# Substitutions in a minibinder against an Actinomycetes esterase

The target is an esterase from Actinomycetes.

Target sequence: MATYVLIHGAWLGGWSWDRVRPALEGAGHRVFAPTLAGMAERRHLAVPDLGLSVHIREIVELLEHQDVTDVILVGHSYGGMVIAGTAGLVPGRIGRLCYVDGLLPRSGQSAFDLVPLMREHFGRSPPSLPWMASPVDPALFGMDGETDRRWVADRVTPVPRRTVEEPLPAVDDDARESIPSTYVHFAGFPFLEETAEVAGRRGMRVITLDGVGHLAMVTHPEVLARELLALAGPPA

Starting binder: MSPKLRKKMLGVLVFYLLNFEIDVADAINEYKNSSGSKESLETLIRKVKEALERFMKQVKEALEYFAAKAEEEEAERRRRQ

The two are predicted to dock like this:
């Protein structure tokens, strides 16, 4: 019925949507959850120059190669940078945007510009790879227990630092901001509350999920899936 | 400072405190599982020092950030009066 494209955040991969996809597909929707270059099973592609512009191009190419339109384009965390860039380049293919506790940029802003208080958490690197940022402990993102913490910890991989340093390239911010958009805020994660307020001031629908941390697609998949399913309905 | 801004500041500080606790606990556990050599103790000391320095920097930067935001709120309130 609808086509969803689900974009993961830093350190993650398409795997982060594994618990959400069944609900969307079971409702008859087409779902793409690609892994961005340089992370997860595509970590072999990591190089120092790999960053936001490459990730944006990957999603634009996905949409064009599959020739999909009226897409529900969803971005979690850093994935907000990717969907904002994609929608600014190919707004005619996007039916709705959904930022899931996501970064909300305009042209010229980097992830570090938007959340400067998180900068130090990207400062640790693997010993031989100073241009990579090592993941933080998943407990920081509100795990419901050791099972979920281990499940995430076993799957996260370092991310090229350029992904969070590279500013959003010049794109059509006005066209993107004309697309019907929803911001889903995870109230247990403190760094994006101001971003959710900005989303509201820009006329986006803001949905706040209390009691969840930054990785609710893992810890509360049924709650998040319900909100994502609602995006396929008529606008309110 | 508004109640909303205060809540954001406290949430950020709690997040930093949790990260500090995790980093120190990990360093202590590594030492407990080691031989207890001079090298192992030096590693524990270094890791705890690094965690403390990171925490102090994060707290300072956050307090400065939120102090600036509080001044912006106060200045905006005065303009509306």
């Amino acid at each position: 019925m609808a086509t969803y494209v689900l974009i993961h955040g830093a350190w993650l991969g398409g795997w982060s949507w594994d618990r959400v996809r069944p609900a969307l597909e079971g409702a008859g929707h087409r779902v793409f959850a690609p892994t961005l270059a340089g992370m997860a099973e595509r970590r072999h592609l990591a190089v120092p120059d790999l960053g936001l512009s490459v990730h944006i191009r990957e999603i634009v190419e996905l949409l064009e190669h599959q020739d999909v339109t009226d897409v529900i384009l969803v971005g979690h965390s850093y994935g907000g940078m990717v969907i904002a860039g994609t929608a600014g380049l190919v707004p005619g293919r996007i039916g709705r945007l959904c930022y899931v506790d996501g970064l909300l940029p305009r042209s010229g802003q980097s992830a570090f510009d938007l959340v400067p208080l998180m900068r130090e958490h990207f400062g640790r690197s693997p010993p031989s790879l100073p241009w990579m940022a090592s993941p933080v402990d998943p407990a920081l993102f509100g795990m419901d227990g050791e099972t979920d913490r281990r499940w995430v910890a076993d799957r996260v991989t370092p991310v090229p630092r350029r992904t969070v340093e590279e500013p959003l390239p010049a794109v059509d911010d006005d066209a993107r901001e004309s697309i019907p958009s929803t911001y889903v805020h995870f109230a247990g994660f403190p760094f994006l509350e101001e971003t959710a307020e900005v989303a509201g001031r820009r006329g986006m629908r803001v949905i706040t999920l209390d009691g969840v941390g930054h990785l609710a697609m893992v810890t509360h998949p049924e709650v998040l899936a319900r909100e994502l399913l609602a995006l396929a309905g008529p606008p309110a | 400072m508004s109640p909303k801004l205060r809540k954001k500041m406290l949430g950020v500080l709690v997040f930093y405190l949790l990260n500090f606790e995790i980093d120190v606990a990990d360093a202590i556990n590594e030492y407990k599982n080691s031989s207890g050599s001079k090298e192992s103790l030096e590693t524990l000391i270094r890791k705890v020092k690094e965690a403390l320095e990171r925490f102090m920097k994060q707290v300072k930067e956050a307090l400065e950030y939120f102090a600036a935001k509080a001044e912006e709120e106060e200045a905006e309130r005065r303009r509306r009066q």

All structures and outcomes here are computed rather than measured, so real binding may differ.

## G11V+Y16W

Problem: Binder Gly11 grazes target Pro190, while Tyr16 hydrogen-bonds to the target's Leu117 backbone and touches Phe191. If built, would G11V+Y16W outperform the starting binder?

Solution: Probably not; it is predicted to fall far short. Val11 meets Pro190 and Trp16 spreads onto target Met118 and His121, but the backbone hydrogen bond disappears, which may outweigh the added packing.

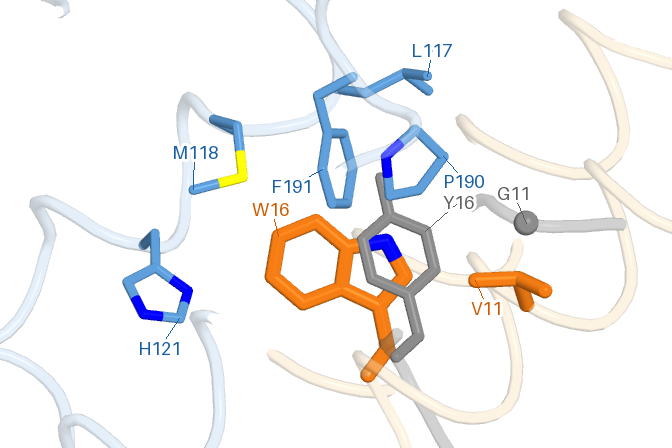
G11V+Y16W near target Leu117, Pro190 and Phe191, with old side chains gray, new ones orange and target residues blue. Only one of the repeated predictions is pictured each time, with dashes for its possible hydrogen bonds; the text follows the consensus of the predictions, so the two can differ.

## D23Y+K69N

Problem: Binder Asp23 and Lys69 form salt bridges with target Arg124 and Glu194, respectively. Does D23Y+K69N reduce predicted affinity?

Solution: Yes, it does. Tyr23 only brushes Arg124 and Asn69 has no steady partner, so the lost charge pairs probably explain the decline.

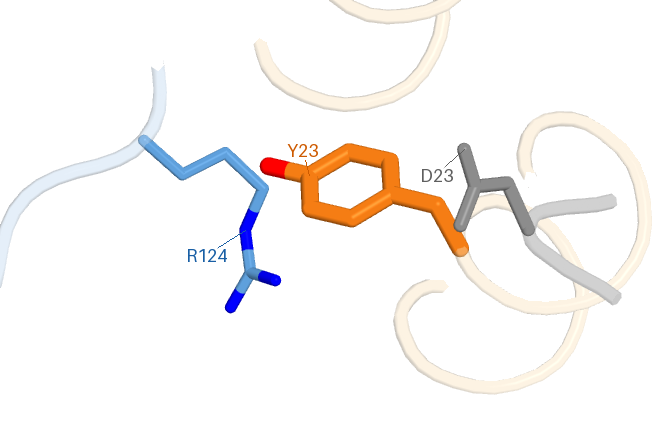
D23Y beside target Arg124.

## K8R+R54Y+E61I

Problem: Binder Lys8 pairs with target Glu197, while Arg54 and Glu61 sit near like charges, target Arg124 and Glu120. Suppose K8R+R54Y+E61I is introduced: what happens to binding?

Solution: It is predicted to improve, making this the best design so far. Arg8 touches target Glu194, Ile61 rests against Glu120, and Tyr54 meets Arg124 and hydrogen-bonds to the target backbone at Glu120 and His121. Relief of charge repulsion plausibly helps, though no substitution is tested alone.

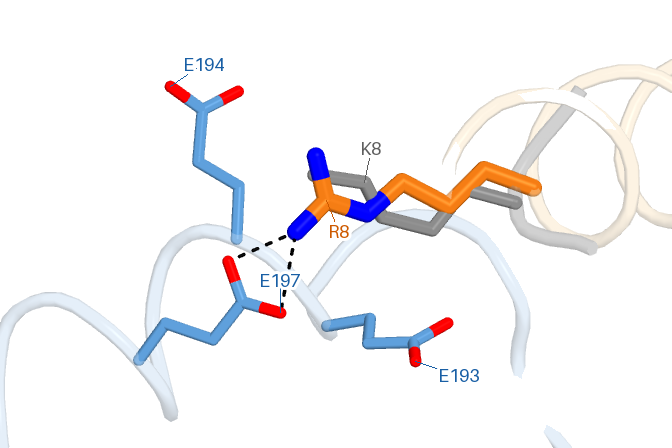
K8R near target Glu193, Glu194 and Glu197.

## R8E+I22S+K69R

Problem: Binder Arg8 and Lys69 contact target Glu194, and Ile22 lies against target Asp137 and Leu140. Would an R8E+I22S+K69R mutant beat the best design so far?

Solution: No, its predicted binding is far worse. It cannot be placed reliably on the target. Glu8 may be repelled by the acidic surface, and Ser22 offers less packing.

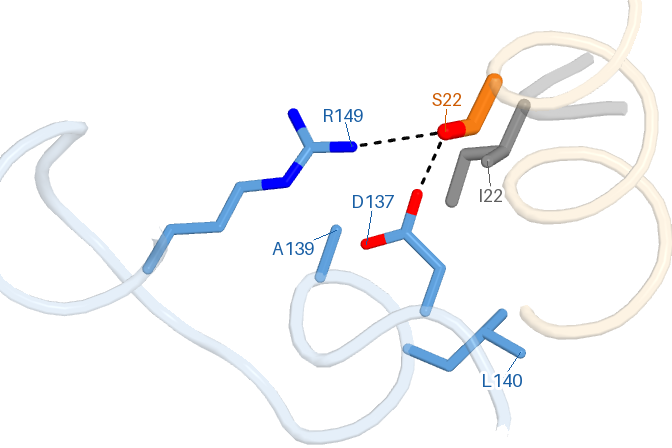
I22S near target Asp137 and Leu140.

## K4E+R8K

Problem: Binder Lys4 pairs with target Glu197, and Arg8 touches target Glu194. Does K4E+R8K lower the expected affinity?

Solution: Yes, sharply. Lys8 takes over the Glu197 salt bridge, while Glu4 makes no lasting contact. A negative charge probably suits this acidic helix poorly.

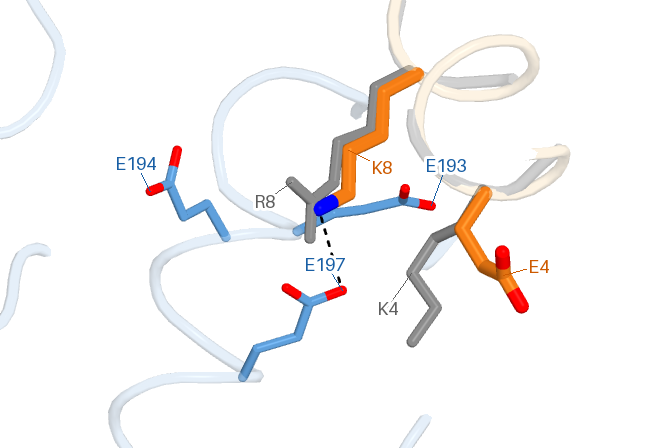
K4E+R8K near target Glu193, Glu194 and Glu197.

## K4D+F15N+Y54H

Problem: Binder Lys4 pairs with target Glu197, Phe15 nestles among target residues including Leu140 and Phe191, and Tyr54 meets target Glu120, His121 and Arg124. What would K4D+F15N+Y54H do to binding?

Solution: It is expected to weaken greatly, and the binder's position becomes uncertain. Both a polar residue in a hydrophobic patch and the charge reversal could contribute.

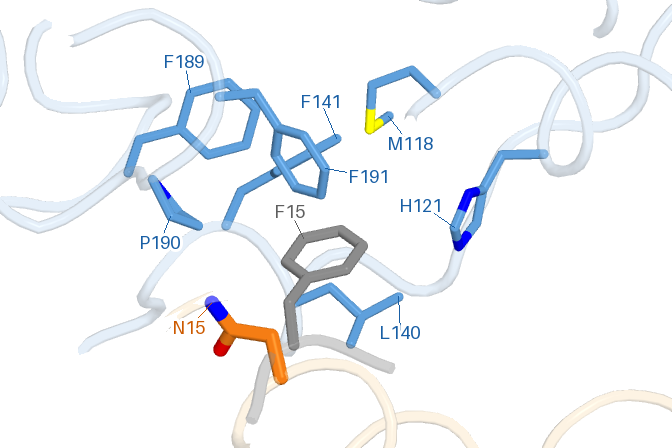
F15N, overlaid on the earlier design's pose, near target Leu140 and Phe191.

## N19S+Q58N

Problem: Binder Asn19 touches target Leu140, and Gln58 hydrogen-bonds to target His121. If made, would N19S+Q58N outbind the best design so far?

Solution: Probably not; they are predicted to be about even, and the mutant is not kept. Asn58 rests on target Glu120 while Ser19 picks up a hydrogen bond to His121, perhaps compensating for the one lost.

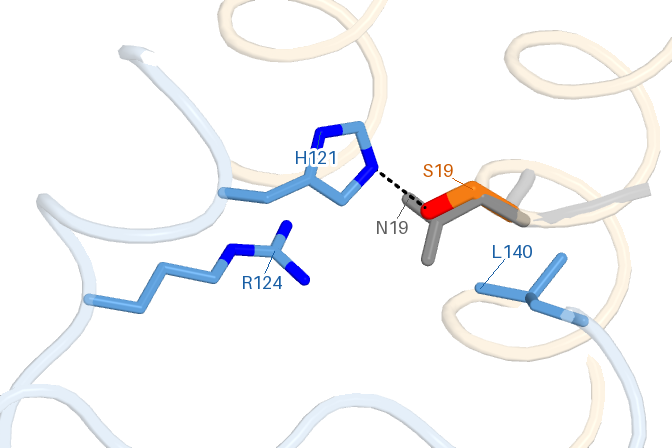
N19S near target His121, Arg124 and Leu140.

## G11R+Q58T

Problem: Binder Gly11 scarcely reaches target Pro190, and Gln58 hydrogen-bonds to target His121. Does G11R+Q58T reduce computed affinity?

Solution: No, it stays about level, and neither substitution is carried forward. Arg11 reaches the target's Pro190, Glu193 and Ala187 backbone, while Thr58 lacks the His121 bond. Gains and losses may cancel.

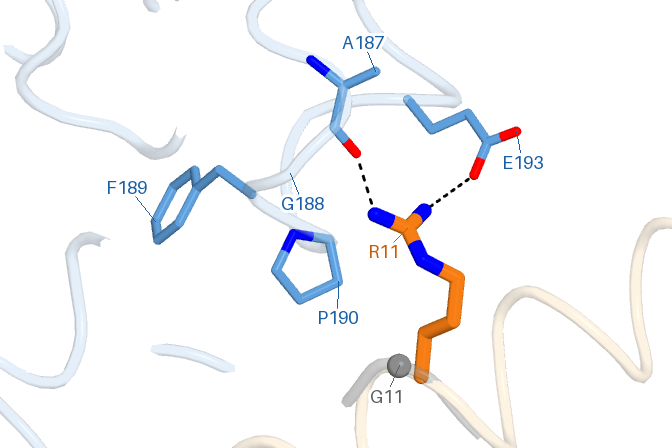
G11R near target Ala187, Pro190 and Glu193.

## I22Q+Y65Q

Problem: Binder Ile22 contacts target Asp137 and Leu140, and Tyr65 covers target Pro116 and Leu117. Suppose both become glutamine: how does binding respond?

Solution: It is predicted to weaken severely, with no dependable placement of the binder. Polar glutamines probably replace the nonpolar packing poorly.

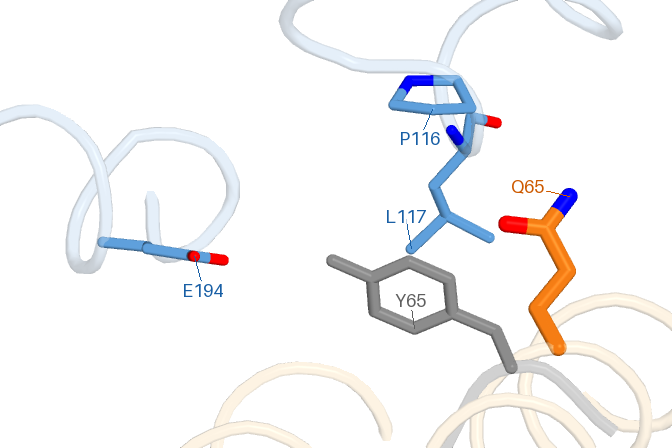
Y65Q near target Pro116, Leu117 and Glu194.

## F15L+F66L

Problem: Binder Phe15 contacts target Met118, His121, Leu140, Phe141 and Phe191, and Phe66 touches target Leu117. Would F15L+F66L beat the best design so far?

Solution: Probably not; modelled binding is similar, so the mutant is set aside. Leu15 sits on target Pro190 and Phe191. Leu66 loses contact, but binder Ile61 now reaches Leu117. Neither ring seems essential.

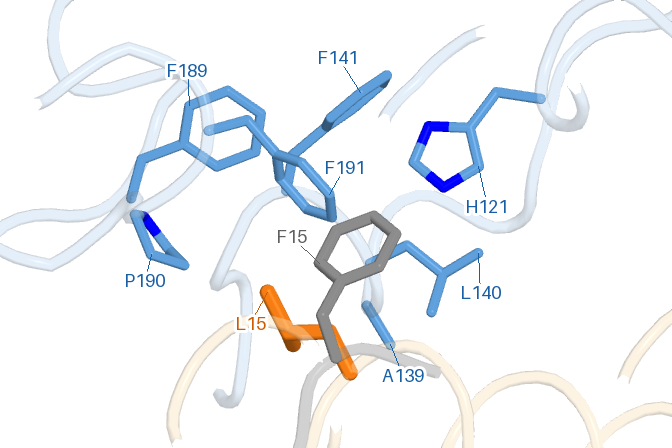
F15L near target Leu140, Pro190 and Phe191.

## Y16W+D23W+Y65E

Problem: Binder Tyr16 bonds to the target's Leu117 backbone, Asp23 pairs with target Arg124, and Tyr65 covers target Pro116 and Leu117. Does Y16W+D23W+Y65E reduce predicted affinity?

Solution: Yes, greatly. Trp16 touches target His121, Trp23 meets Arg124 and Glu65 keeps only Leu117. This packing apparently cannot replace the lost hydrogen bond and salt bridge.

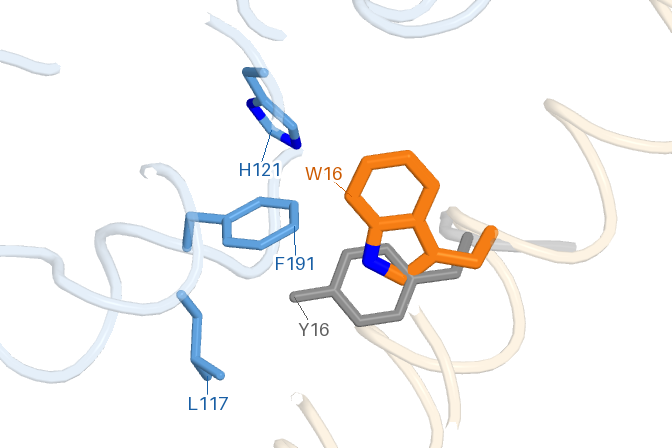
Y16W near target Leu117, His121 and Phe191.

## V12Y+F15I+N19E

Problem: Binder Val12 and Phe15 share the patch around target Phe191, and Asn19 touches target Leu140. What happens to binding with V12Y+F15I+N19E?

Solution: It is expected to weaken. Tyr12 keeps valine's partners, Ile15 meets target Pro190 and Phe191, and Glu19 bonds with target His121 and Arg124. However, binder Tyr16 loses its backbone hydrogen bond, possibly crowded by the larger Tyr12.

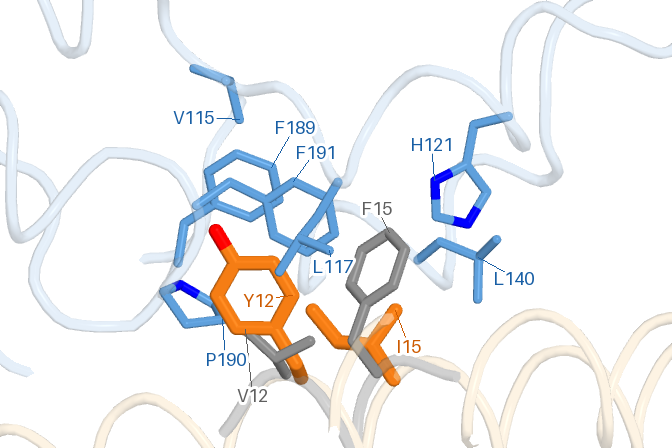
V12Y+F15I near target Leu117, Pro190 and Phe191.

## F15I+Y54F

Problem: Binder Phe15 lies against target Leu140, Phe191 and their neighbours, and Tyr54 hydrogen-bonds to the target backbone at Glu120 and His121. If built, would F15I+Y54F beat the best design so far?

Solution: Most likely, yes; predicted binding improves, and both substitutions are kept. Ile15 contacts target Leu140, Pro190 and Phe191, while Phe54 lies against target Glu120, His121 and Arg124. Better nonpolar fit may explain the gain, and the tyrosine hydroxyl appears dispensable.

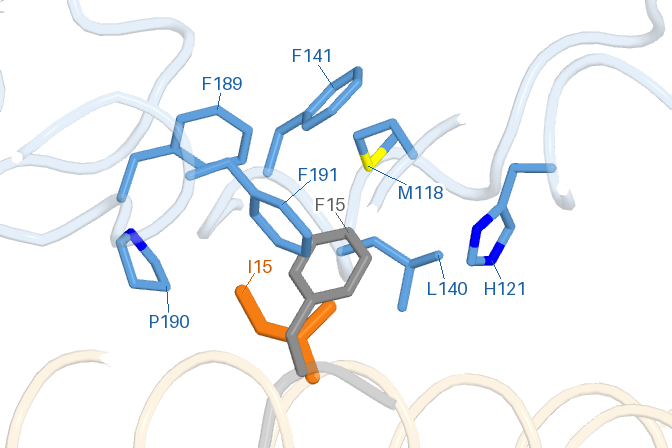
F15I near target Leu140, Pro190 and Phe191.

## L18Y+F54Y+A62V

Problem: Binder Leu18 touches target Ala139 and Leu140, Phe54 meets target Glu120, His121 and Arg124, and Ala62 skims target Leu117. Does L18Y+F54Y+A62V lower modelled affinity?

Solution: Yes, by a wide margin. Tyr18 trades Leu140 for a hydrogen bond to target Arg149, Tyr54 and Val62 make little contact, and binder Asp23 loses its salt bridge. Since Tyr54 is tolerated in earlier designs, bulk at 18 or 62 may be shifting the interface.

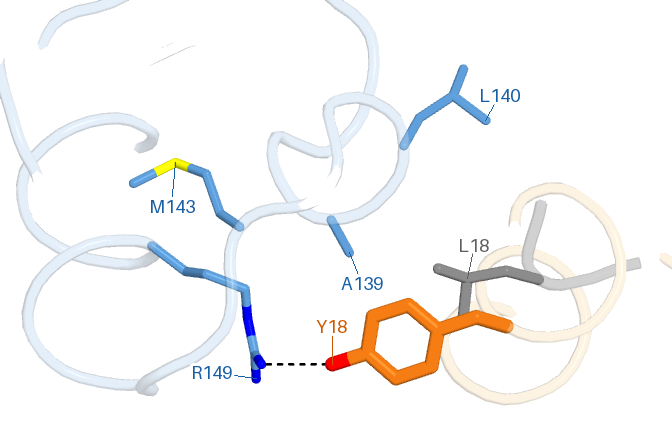
L18Y near target Ala139, Leu140 and Arg149.

## Y16N+I22V+Q58F

Problem: Binder Tyr16 and Gln58 hydrogen-bond to target Leu117 and His121, respectively, and Ile22 touches target Asp137. Suppose Y16N+I22V+Q58F is introduced: how does binding change?

Solution: It is predicted to drop steeply, and no trustworthy arrangement emerges. Asn16 may be too short to replace tyrosine, and the Phe58 ring cannot make glutamine's hydrogen bond.

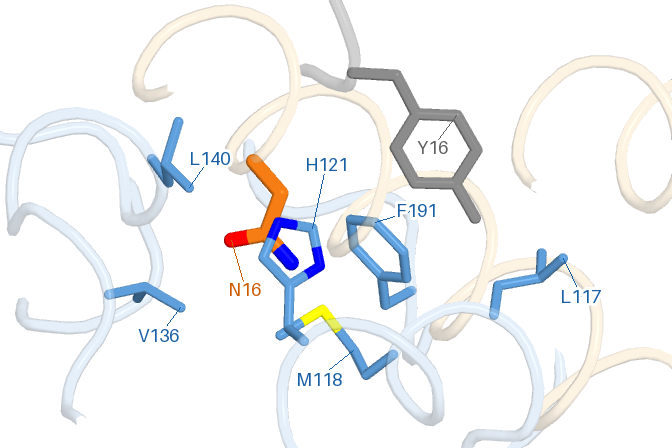
Y16N, overlaid on the earlier design's pose, near target Leu117, His121 and Phe191.

## K4Q+R8E+D23N

Problem: Binder Lys4 and Arg8 pair with target Glu197, Arg8 also with target Glu193, and Asp23 with target Arg124. Would K4Q+R8E+D23N surpass the best design so far?

Solution: Probably not; it is expected to bind far more weakly. Its contacts are too uncertain to describe, but removing or reversing complementary charges is the likely cause.

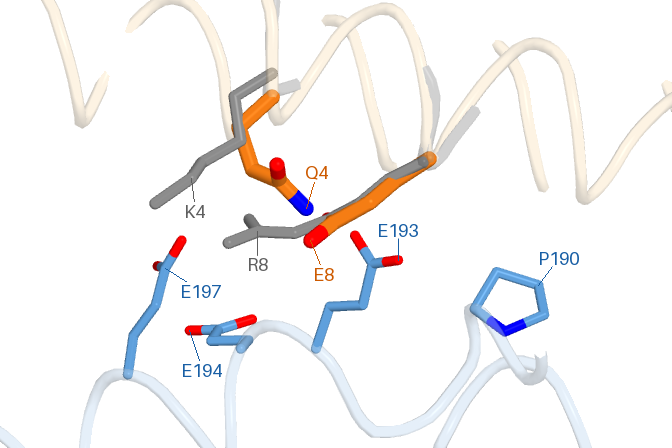
K4Q+R8E, overlaid on the earlier design's pose, near target Glu193, Glu194 and Glu197.

## What this target wants from a binder

The best design overall carries K8R+F15I+R54F+E61I and is predicted to bind far better than the start, with a confidently modelled interface.

Final binder: MSPKLRKRMLGVLVIYLLNFEIDVADAINEYKNSSGSKESLETLIRKVKEALEFFMKQVKIALEYFAAKAEEEEAERRRRQ

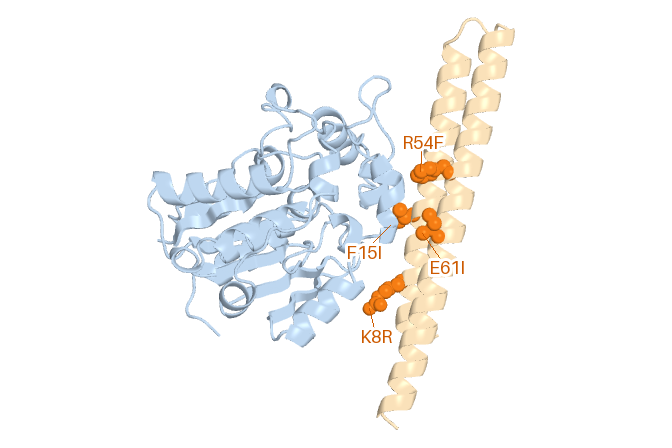
The final complex, with the target pale blue, the binder pale orange and side chains that differ from the start as orange spheres.

The predictions favor a hydrophobic centre, with binder Val12, Ile15 and Leu18 covering target Leu117, Leu140, Pro190 and Phe191. Position 15 also accommodates leucine or phenylalanine. Tyrosine is favored at 16, where it bonds to the target backbone, and the better designs retain Ile22 and Tyr65.

Around that centre, they favor complementary charges: binder Lys4, Arg8 and Lys69 facing target Glu193, Glu194 and Glu197, and binder Asp23 facing target Arg124. An uncharged ring at binder position 54 and isoleucine at 61 replace like-charge encounters with packing.

They disfavor acidic residues at binder positions 4 and 8, polar replacements at 15, 22 and 65, bulky rings at 12 and 18, and loss of Tyr16 or Asp23. Because every mutant combines substitutions, these single-position preferences remain inferences.